# Reshaping a minibinder for the molybdopterin synthase catalytic subunit

The surface this binder covers on the molybdopterin synthase catalytic subunit is a patchwork of helices, strands and loops. It includes an aspartate-rich stretch, a hydrophobic patch of phenylalanine, methionine and proline, and tryptophans on the strands. The binder, 88 residues long, meets it mainly with its first two helices.

Target sequence: MDADKNVRITEADFDIAGEHDALKARAVGAIVTFTGTVRGDDDDGTHVTALTLEHFPGMTEAEISSIIDTAKARWSLSAVTVIHRIGRLLPEDNIVFVGVAAAHREAAFAGASFIMDYLKTKAPFWKKAEDASGESWVAARASDDAAADRWDDAD

Starting binder: SKHLSKRRKRFNLRISKKLLAILGGVETEEELKRIRKGVRNHLYEMIANTDGKEAEKYKRIAEEISGYSKEEVGEVLEKYLKVKEAEQ

This is the structural model for those sequences.
């Protein structure tokens, strides 16, 4: 078990403050965290009442682990935690936590951004939204693909 | 627009290839049920990104796939998810 790489997919909520504190170490000078939550009010005025997330056990975890390995090598990150929820979530519920620890802030910010951008476009998650009209599967966003594309041109 | 980006096409193909590889190792009905569900979920995401005749094909398969044999699931992955085209 690699103590400086923590990947979890779970129905249970997570403790943001606890996960942040777990990234501290004597060699760590910067911690960057991101938390994604369920938006009840979408940009198009749709009122979401629930979001159901599914993954493919084994495959999804391996993709996340590979993304983390790439980021750790590229920016020499000290520790990374990725927690992603599955199951039925309600507006304002936590969905995903990405925590990155590094010696300096530039690496911590870059690592966190890279991991989140690649997570949205390389890890298989499926999202089903509920609203007043019923259920529909959430389409991939072009902006997510564009965000991930930026990293492909970097050294 | 429901036009797929180059990155999204590569992602869909990569997931299809991984599902096909997992399918090759399926030995139990429980494993087969799991991969049927994974393929169904993948199809539903593609329906959200696809219009017209192709979306209707994906929808019909997604509704029926719980009854598919291992071989039929493989055909879905190879044919409709374009794994075979990428192997050239």
């Amino acid at each position: 078990m690699d103590a400086d790489k923590n990947v979890r997919i779970t129905e249970a909520d997570f403790d943001i403050a606890g996960e942040h504190d777990a990234l501290k170490a004597r060699a760590v000078g910067a911690i960057v965290t991101f938390t994604g939550t369920v938006r009840g009010d979408d940009d198009d005025g749709t009122h979401v009442t629930a979001l159901t997330l599914e993954h493919f056990p084994g495959m999804t975890e391996a993709e996340i682990s590979s993304i983390i390995d790439t980021a750790k090598a590229r920016w020499s990150l000290s520790a990374v935690t990725v927690i992603h929820r599955i199951g039925r979530l309600l507006p304002e519920d936590n969905i995903v936590f990405v925590g990155v620890a590094a010696a300096h802030r530039e690496a911590a910010f870059a690592g966190a951004s890279f991991i989140m951008d690649y997570l949205k476009t390389k890890a298989p998650f499926w999202k089903k939204a509920e609203d007043a009209s019923g259920e529909s599967w959430v389409a991939a966003r072009a902006s997510d693909d564009a965000a991930a594309d930026r990293w492909d041109d970097a050294d | 627009s429901k036009h797929l980006s180059k990155r999204r096409k590569r992602f869909n193909l990569r997931i299809s290839k991984k599902l096909l590889a997992i399918l090759g190792g399926v030995e139990t009905e429980e494993e087969l049920k799991r991969i049927r569900k994974g393929v169904r979920n993948h199809l539903y995401e593609m329906i959200a990104n696809t219009d017209g005749k192709e979306a209707e094909k994906y929808k019909r398969i997604a509704e029926e796939i719980s009854g598919y044999s291992k071989e039929e699931v493989g055909e879905v992955l190879e044919k409709y998810l374009k794994v075979k085209e990428a192997e050239q």

Each mutant carries one or more replacements and is compared with the template, the best design so far. All structures and outcomes here are computed predictions, and none comes from an assay.

## E45L

The predicted verdict on E45L is unchanged binding. On binder helix 2, E45 lies against the target's W126 and hydrogen bonds to it. Leucine keeps the packing but cannot make the bond, which suggests that the bond adds little or that nonpolar contact compensates. The template keeps E45.

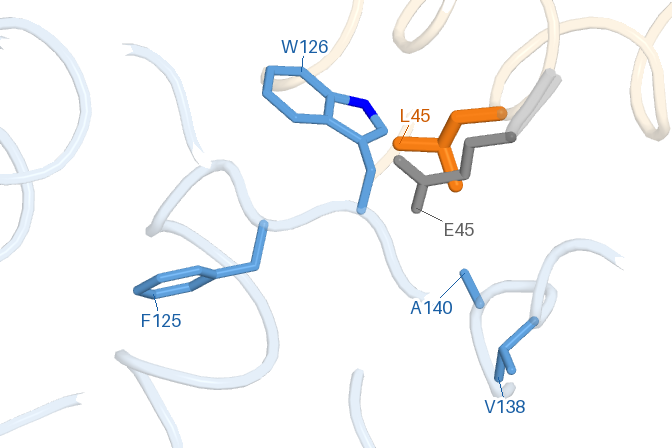
E45L near target W126 and A140, with the old side chain in gray, the new one in orange and target residues in blue. Only one of the repeated predictions is pictured each time, with dashes for its possible hydrogen bonds; the text counts only contacts that most of the models share.

## R8L

Modeled next is R8L, and it appears to impair binding. R8, on binder helix 1, rests on target A140 and forms a salt bridge with D145. The mutant has no reliable bound structure, so its contacts are unknown, but losing a positive charge beside an aspartate is a plausible cause. R8 stays.

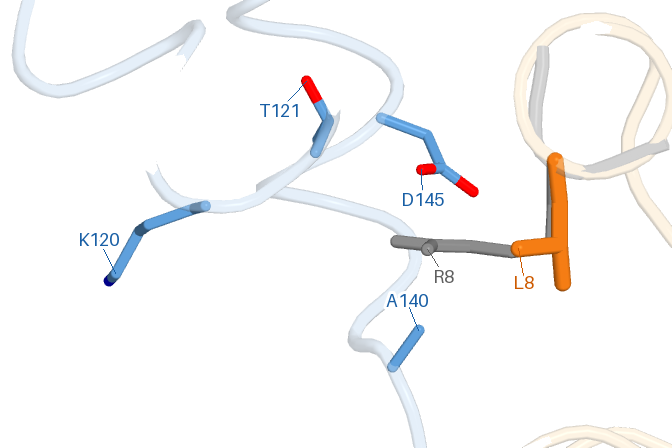
R8L with target T121, A140 and D145.

## S5T

S5T is expected to leave binding as is. Binder S5 sits in the loop before helix 1 and hydrogen bonds to target D145. Threonine also has a hydroxyl and keeps that bond, adding some packing against D145 to no evident benefit. The template is unchanged.

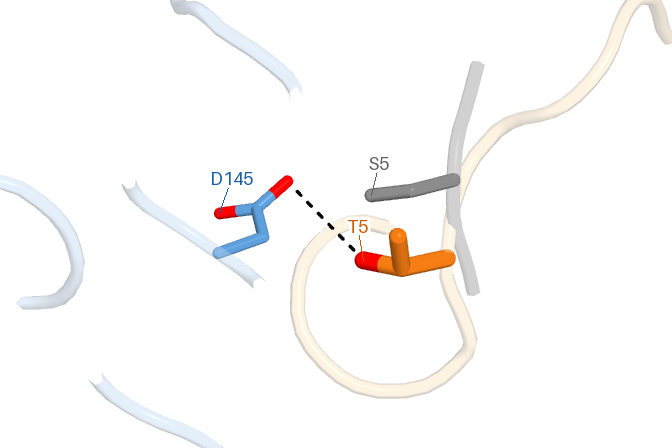
S5T beside target D145.

## Y44H

For Y44H, the computed verdict is improved binding. Tyrosine on binder helix 2 leans against target W137. The smaller histidine keeps that contact and adds a hydrogen bond to W137, a likely source of the gain. Elsewhere, binder R34 picks up contact with target P57. This mutant becomes the template.

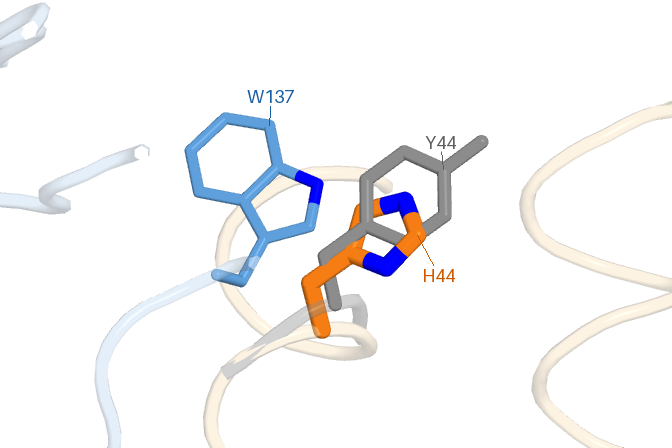
Y44H beside target W137.

## R7Y and I22L

Modeled together, R7Y and I22L appear to impair binding. On helix 1, binder R7 forms salt bridges with target D149 and D152 and hydrogen bonds to the backbone of A148. Tyrosine still packs in this area and bonds to target T121, but gives up those interactions.

Farther along the helix, L22 touches target F56 as isoleucine does. The lost charge looks the likelier culprit, though the replacements are not tested separately. Neither is kept.

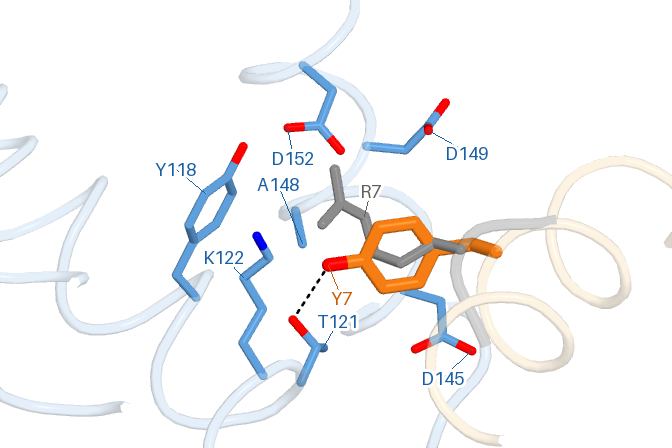
R7Y among target T121, A148, D149 and D152.

## R10D

R10D is expected to make little difference to binding. Although this binder position is on helix 1, neither arginine nor aspartate makes lasting contact with the target, which probably explains why reversing the charge is tolerated. The template retains R10.

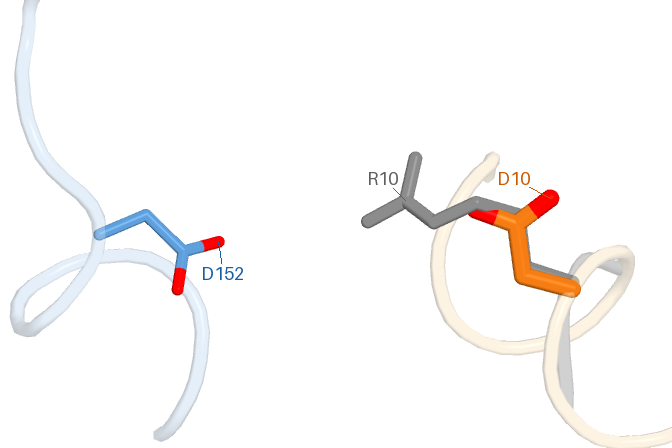
R10D with target D152.

## L19V

The predicted verdict on L19V is sharply reduced binding. L19, on binder helix 1, sits against target F56 and M59, while the valine mutant cannot be placed on the target with confidence. Valine is shorter and less suited to helices, so it may leave this hydrophobic patch poorly covered. L19 stays.

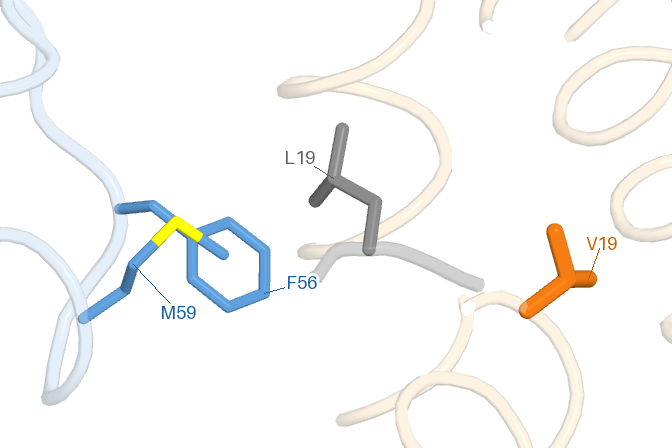
L19V laid onto the template's pose, with target F56 and M59.

## I22L, I35V and E45N

This model combines I22L, I35V and E45N, and they appear to weaken binding. In the template, binder I22 and I35 reach target F56 from helices 1 and 2, while E45 only grazes target W126 and A140. No dependable pose emerges for the mutant. Disturbed packing around F56 is one possibility, but the blame cannot be assigned, and all three are dropped.

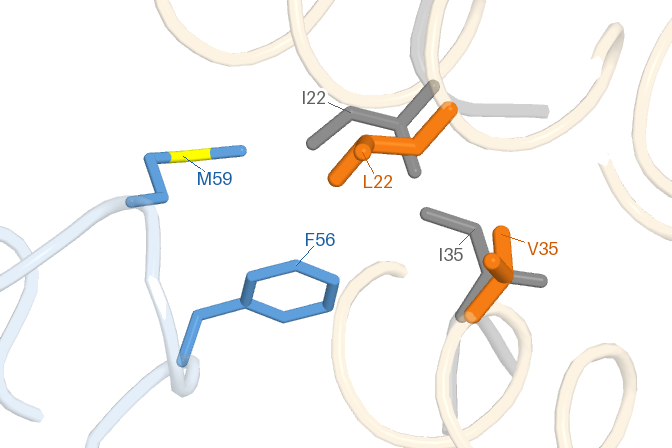
I22L and I35V with target F56 and M59.

## F11Y

F11Y is expected to improve binding. Phenylalanine on binder helix 1 contacts target K122, A123 and P124, whereas tyrosine retains only K122. Elsewhere, binder R14 gains packing on K122 and binder N49 bonds to the backbone of target A140. Binder R34 loses target P57, and binder R40 loses its salt bridge to target E54.

These mixed changes do not clearly explain the gain. Y11 joins the template.

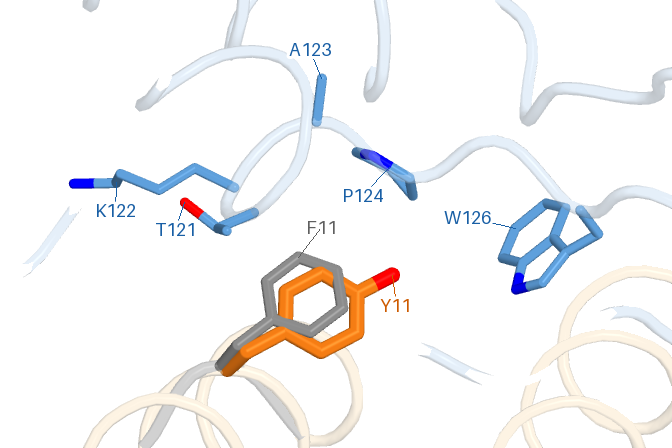
F11Y with target K122, A123 and P124.

## L19F

The computed verdict on L19F is improved binding. Phenylalanine preserves the binder leucine's contacts with target F56 and M59 and also reaches W126. Together with the valine result, this suggests a hydrophobic space that rewards a larger side chain, with aromatic neighbors well suited to a ring. F19 is carried forward.

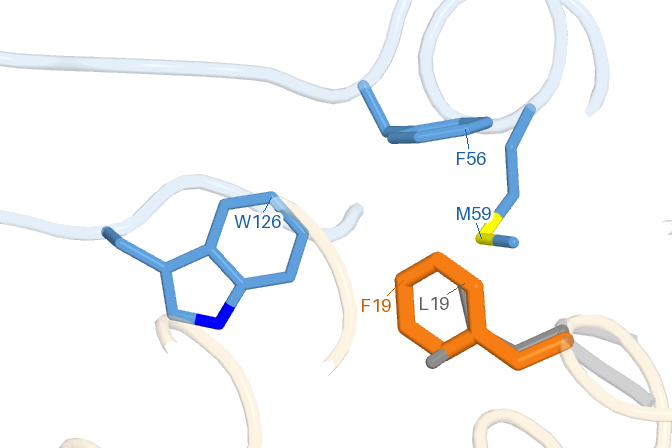
L19F with target F56, M59 and W126.

## R8T and G38Y

Modeled as a pair, R8T and G38Y appear to impair binding severely, and no trustworthy pose results. Threonine cannot reproduce binder R8's salt bridge to target D145. On helix 2, binder G38 just brushes target F56 and W126, where a tyrosine may not fit. Either or both could be responsible, and neither is kept.

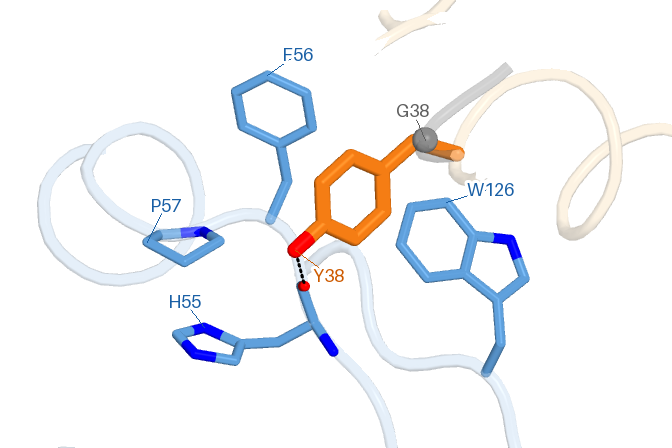
G38Y with target H55, F56, P57 and W126.

## I22F and E45K

I22F with E45K is expected to weaken binding greatly. In the template, binder I22 touches target F56, and binder E45 packs against and bonds to target W126. The mutant's placement is too uncertain to read contacts from. A bulky ring could crowd F56, or lysine could suit the W126 region poorly. The template stands.

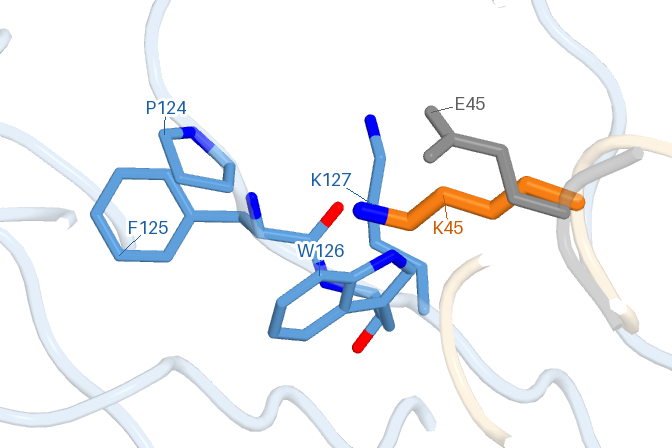
E45K laid onto the template's pose, near target W126 and K127.

## S5A

For S5A, the predicted verdict is much weaker binding. Alanine lacks the hydroxyl that ties binder S5 to target D145, and it makes no lasting target contact. Binder L4 now touches target D145 and A146, while binder R7 loses its packing on target T121 and its bond to the A148 backbone. The hydroxyl may therefore help position this whole end of the binder. Alanine is not adopted.

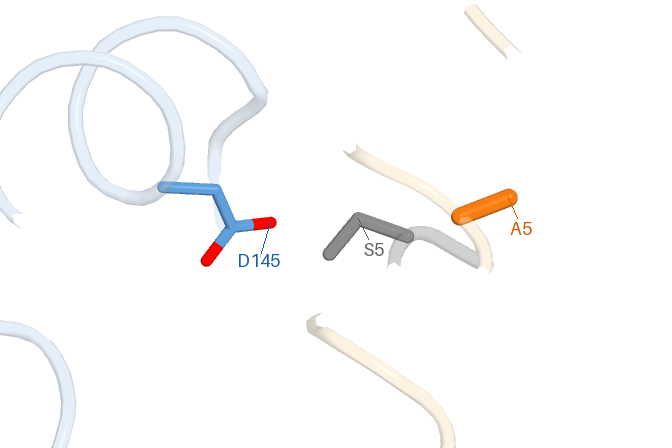
S5A beside target D145.

## R8G and K37L

The model here carries R8G and K37L, which appear to impair binding heavily. Glycine gives up binder R8's packing on target A140 and its salt bridge to D145, which it scarcely reaches. On helix 2, leucine removes binder K37's salt bridge to target E54.

New contacts, from binder Y11 to target T121 and binder H42 to target W126, evidently do not compensate. Lost charge pairing is a reasonable explanation, though each replacement's share is unknown. Both are discarded.

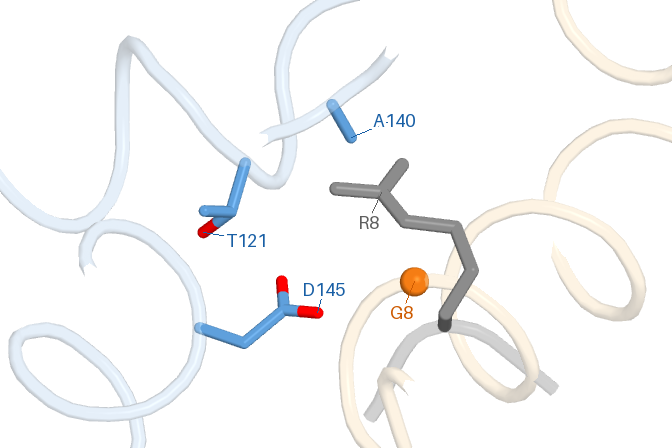
R8G with target T121, A140 and D145.

## R34L and A48V

R34L with A48V is expected to leave binding about the same. Both lie on binder helix 2. Leucine loses most of R34's contact with target F56, while valine keeps A48's contact with target A139 and extends to W137. Binder N49 slips off A139. Small gains and losses may cancel, and the template does not change.

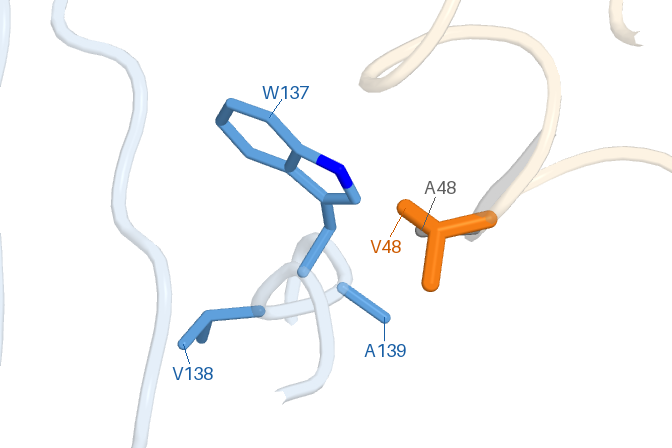
A48V with target W137, V138 and A139.

## H44Y, A48L and K53E

The computed verdict on H44Y, A48L and K53E is reduced binding. Returning binder position 44 to tyrosine removes the hydrogen bond to target W137. L48 touches target W137 and A139, but its neighbor N49 loses contact with A139 and its bond to the A140 backbone. Position 53, on binder helix 3, has no stable target contact either way.

The earlier Y44H result points to the reversal as part of the cost, and leucine's bulk may add to it. None is retained.

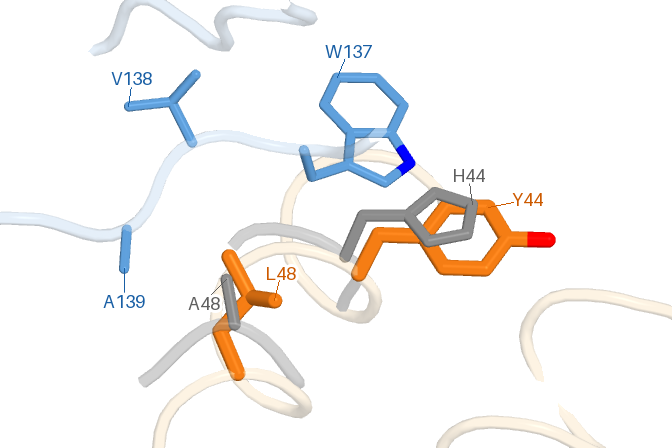
A48L and H44Y with target W137, V138 and A139.

## S5T and K18L

Modeled together, S5T and K18L appear to enhance binding. Binder T5 maintains serine's bond and packing with target D145. On helix 1, L18 still touches target M59 and exchanges lysine's salt bridge with E63 for packing against it. Binder Y11 and N49 gain contact with target P124 and A140 respectively, while binder R14 loses a bond to the target's K122 backbone.

S5T alone is neutral in an earlier template, which hints that leucine beside the nonpolar M59 is the useful change, but K18L is never tested alone. Both enter the template.

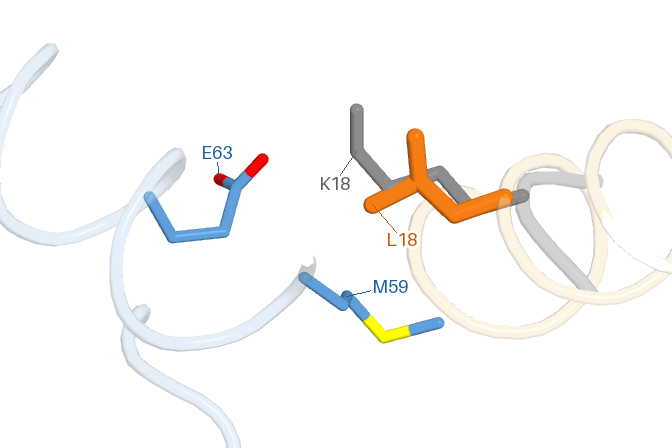
K18L with target M59 and E63.

## I47M, A48V and L81I

I47M, A48V and L81I are together expected to improve binding. On binder helix 2, M47 just reaches target W137, where isoleucine has no steady contact. V48 meets target W137 and A139, as alanine already does in this template, and binder N49 loses A139. Position 81, on binder helix 4, stays off the interface. The contacts offer no clear explanation and single out no replacement. All three are kept.

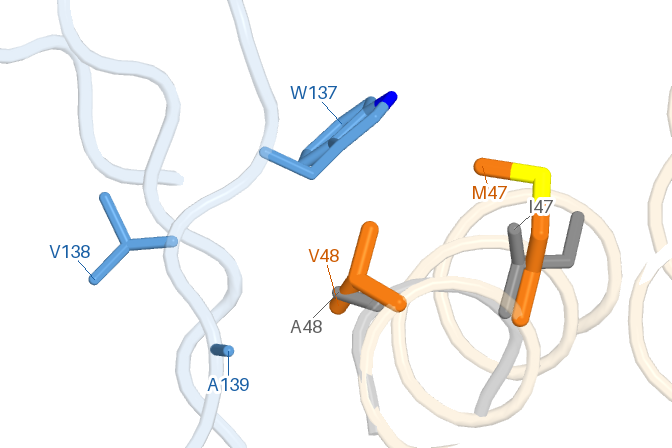
A48V and I47M with target W137, V138 and A139.

## The resulting design

That last mutant is the best overall, with predicted binding far better than the start's. It carries S5T, F11Y, K18L, L19F, Y44H, I47M, A48V and L81I, and its interface is modeled with confidence.

Final binder: SKHLTKRRKRYNLRISKLFLAILGGVETEEELKRIRKGVRNHLHEMMVNTDGKEAEKYKRIAEEISGYSKEEVGEVLEKYIKVKEAEQ

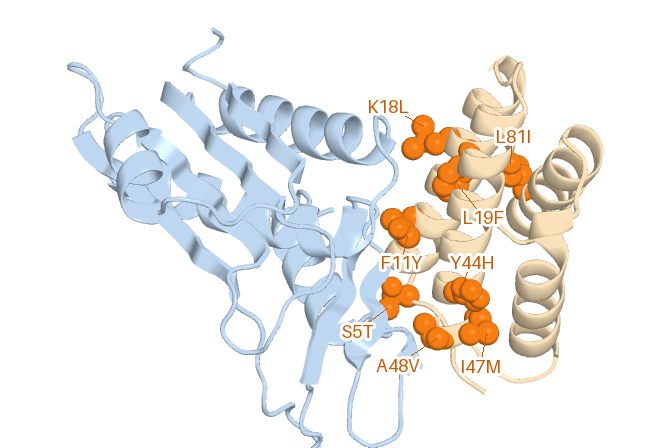
The whole final complex, with the target in pale blue, the binder in pale orange and side chains that differ from the start as orange spheres.

## What this target wants from a binder

At the target's acidic stretch, the predictions favor a small hydroxyl side chain at binder position 5 and arginine at 8, both engaging D145, with arginine at 7 pairing with D149 and D152. Binder R14 and K37 supply further salt bridges to target E63 and E54, though neither is tested alone.

Over the target's F56, M59 and W126, they favor hydrophobic coverage, especially phenylalanine at binder position 19. The best design surrounds it with L18, I22 and I35. Tyrosine is preferred to phenylalanine at 11, beside target K122 and P124. At target W137, the preference is for histidine at binder position 44, which both packs and hydrogen bonds, with alanine or valine at 48.

The predictions argue against shrinking binder position 19, removing the hydroxyl at 5 or giving up arginine at 8. Tyrosine at 7 or 38, leucine or phenylalanine at 22, leucine at 37 and lysine at 45 also deserve caution, although the evidence against them comes only from combined replacements.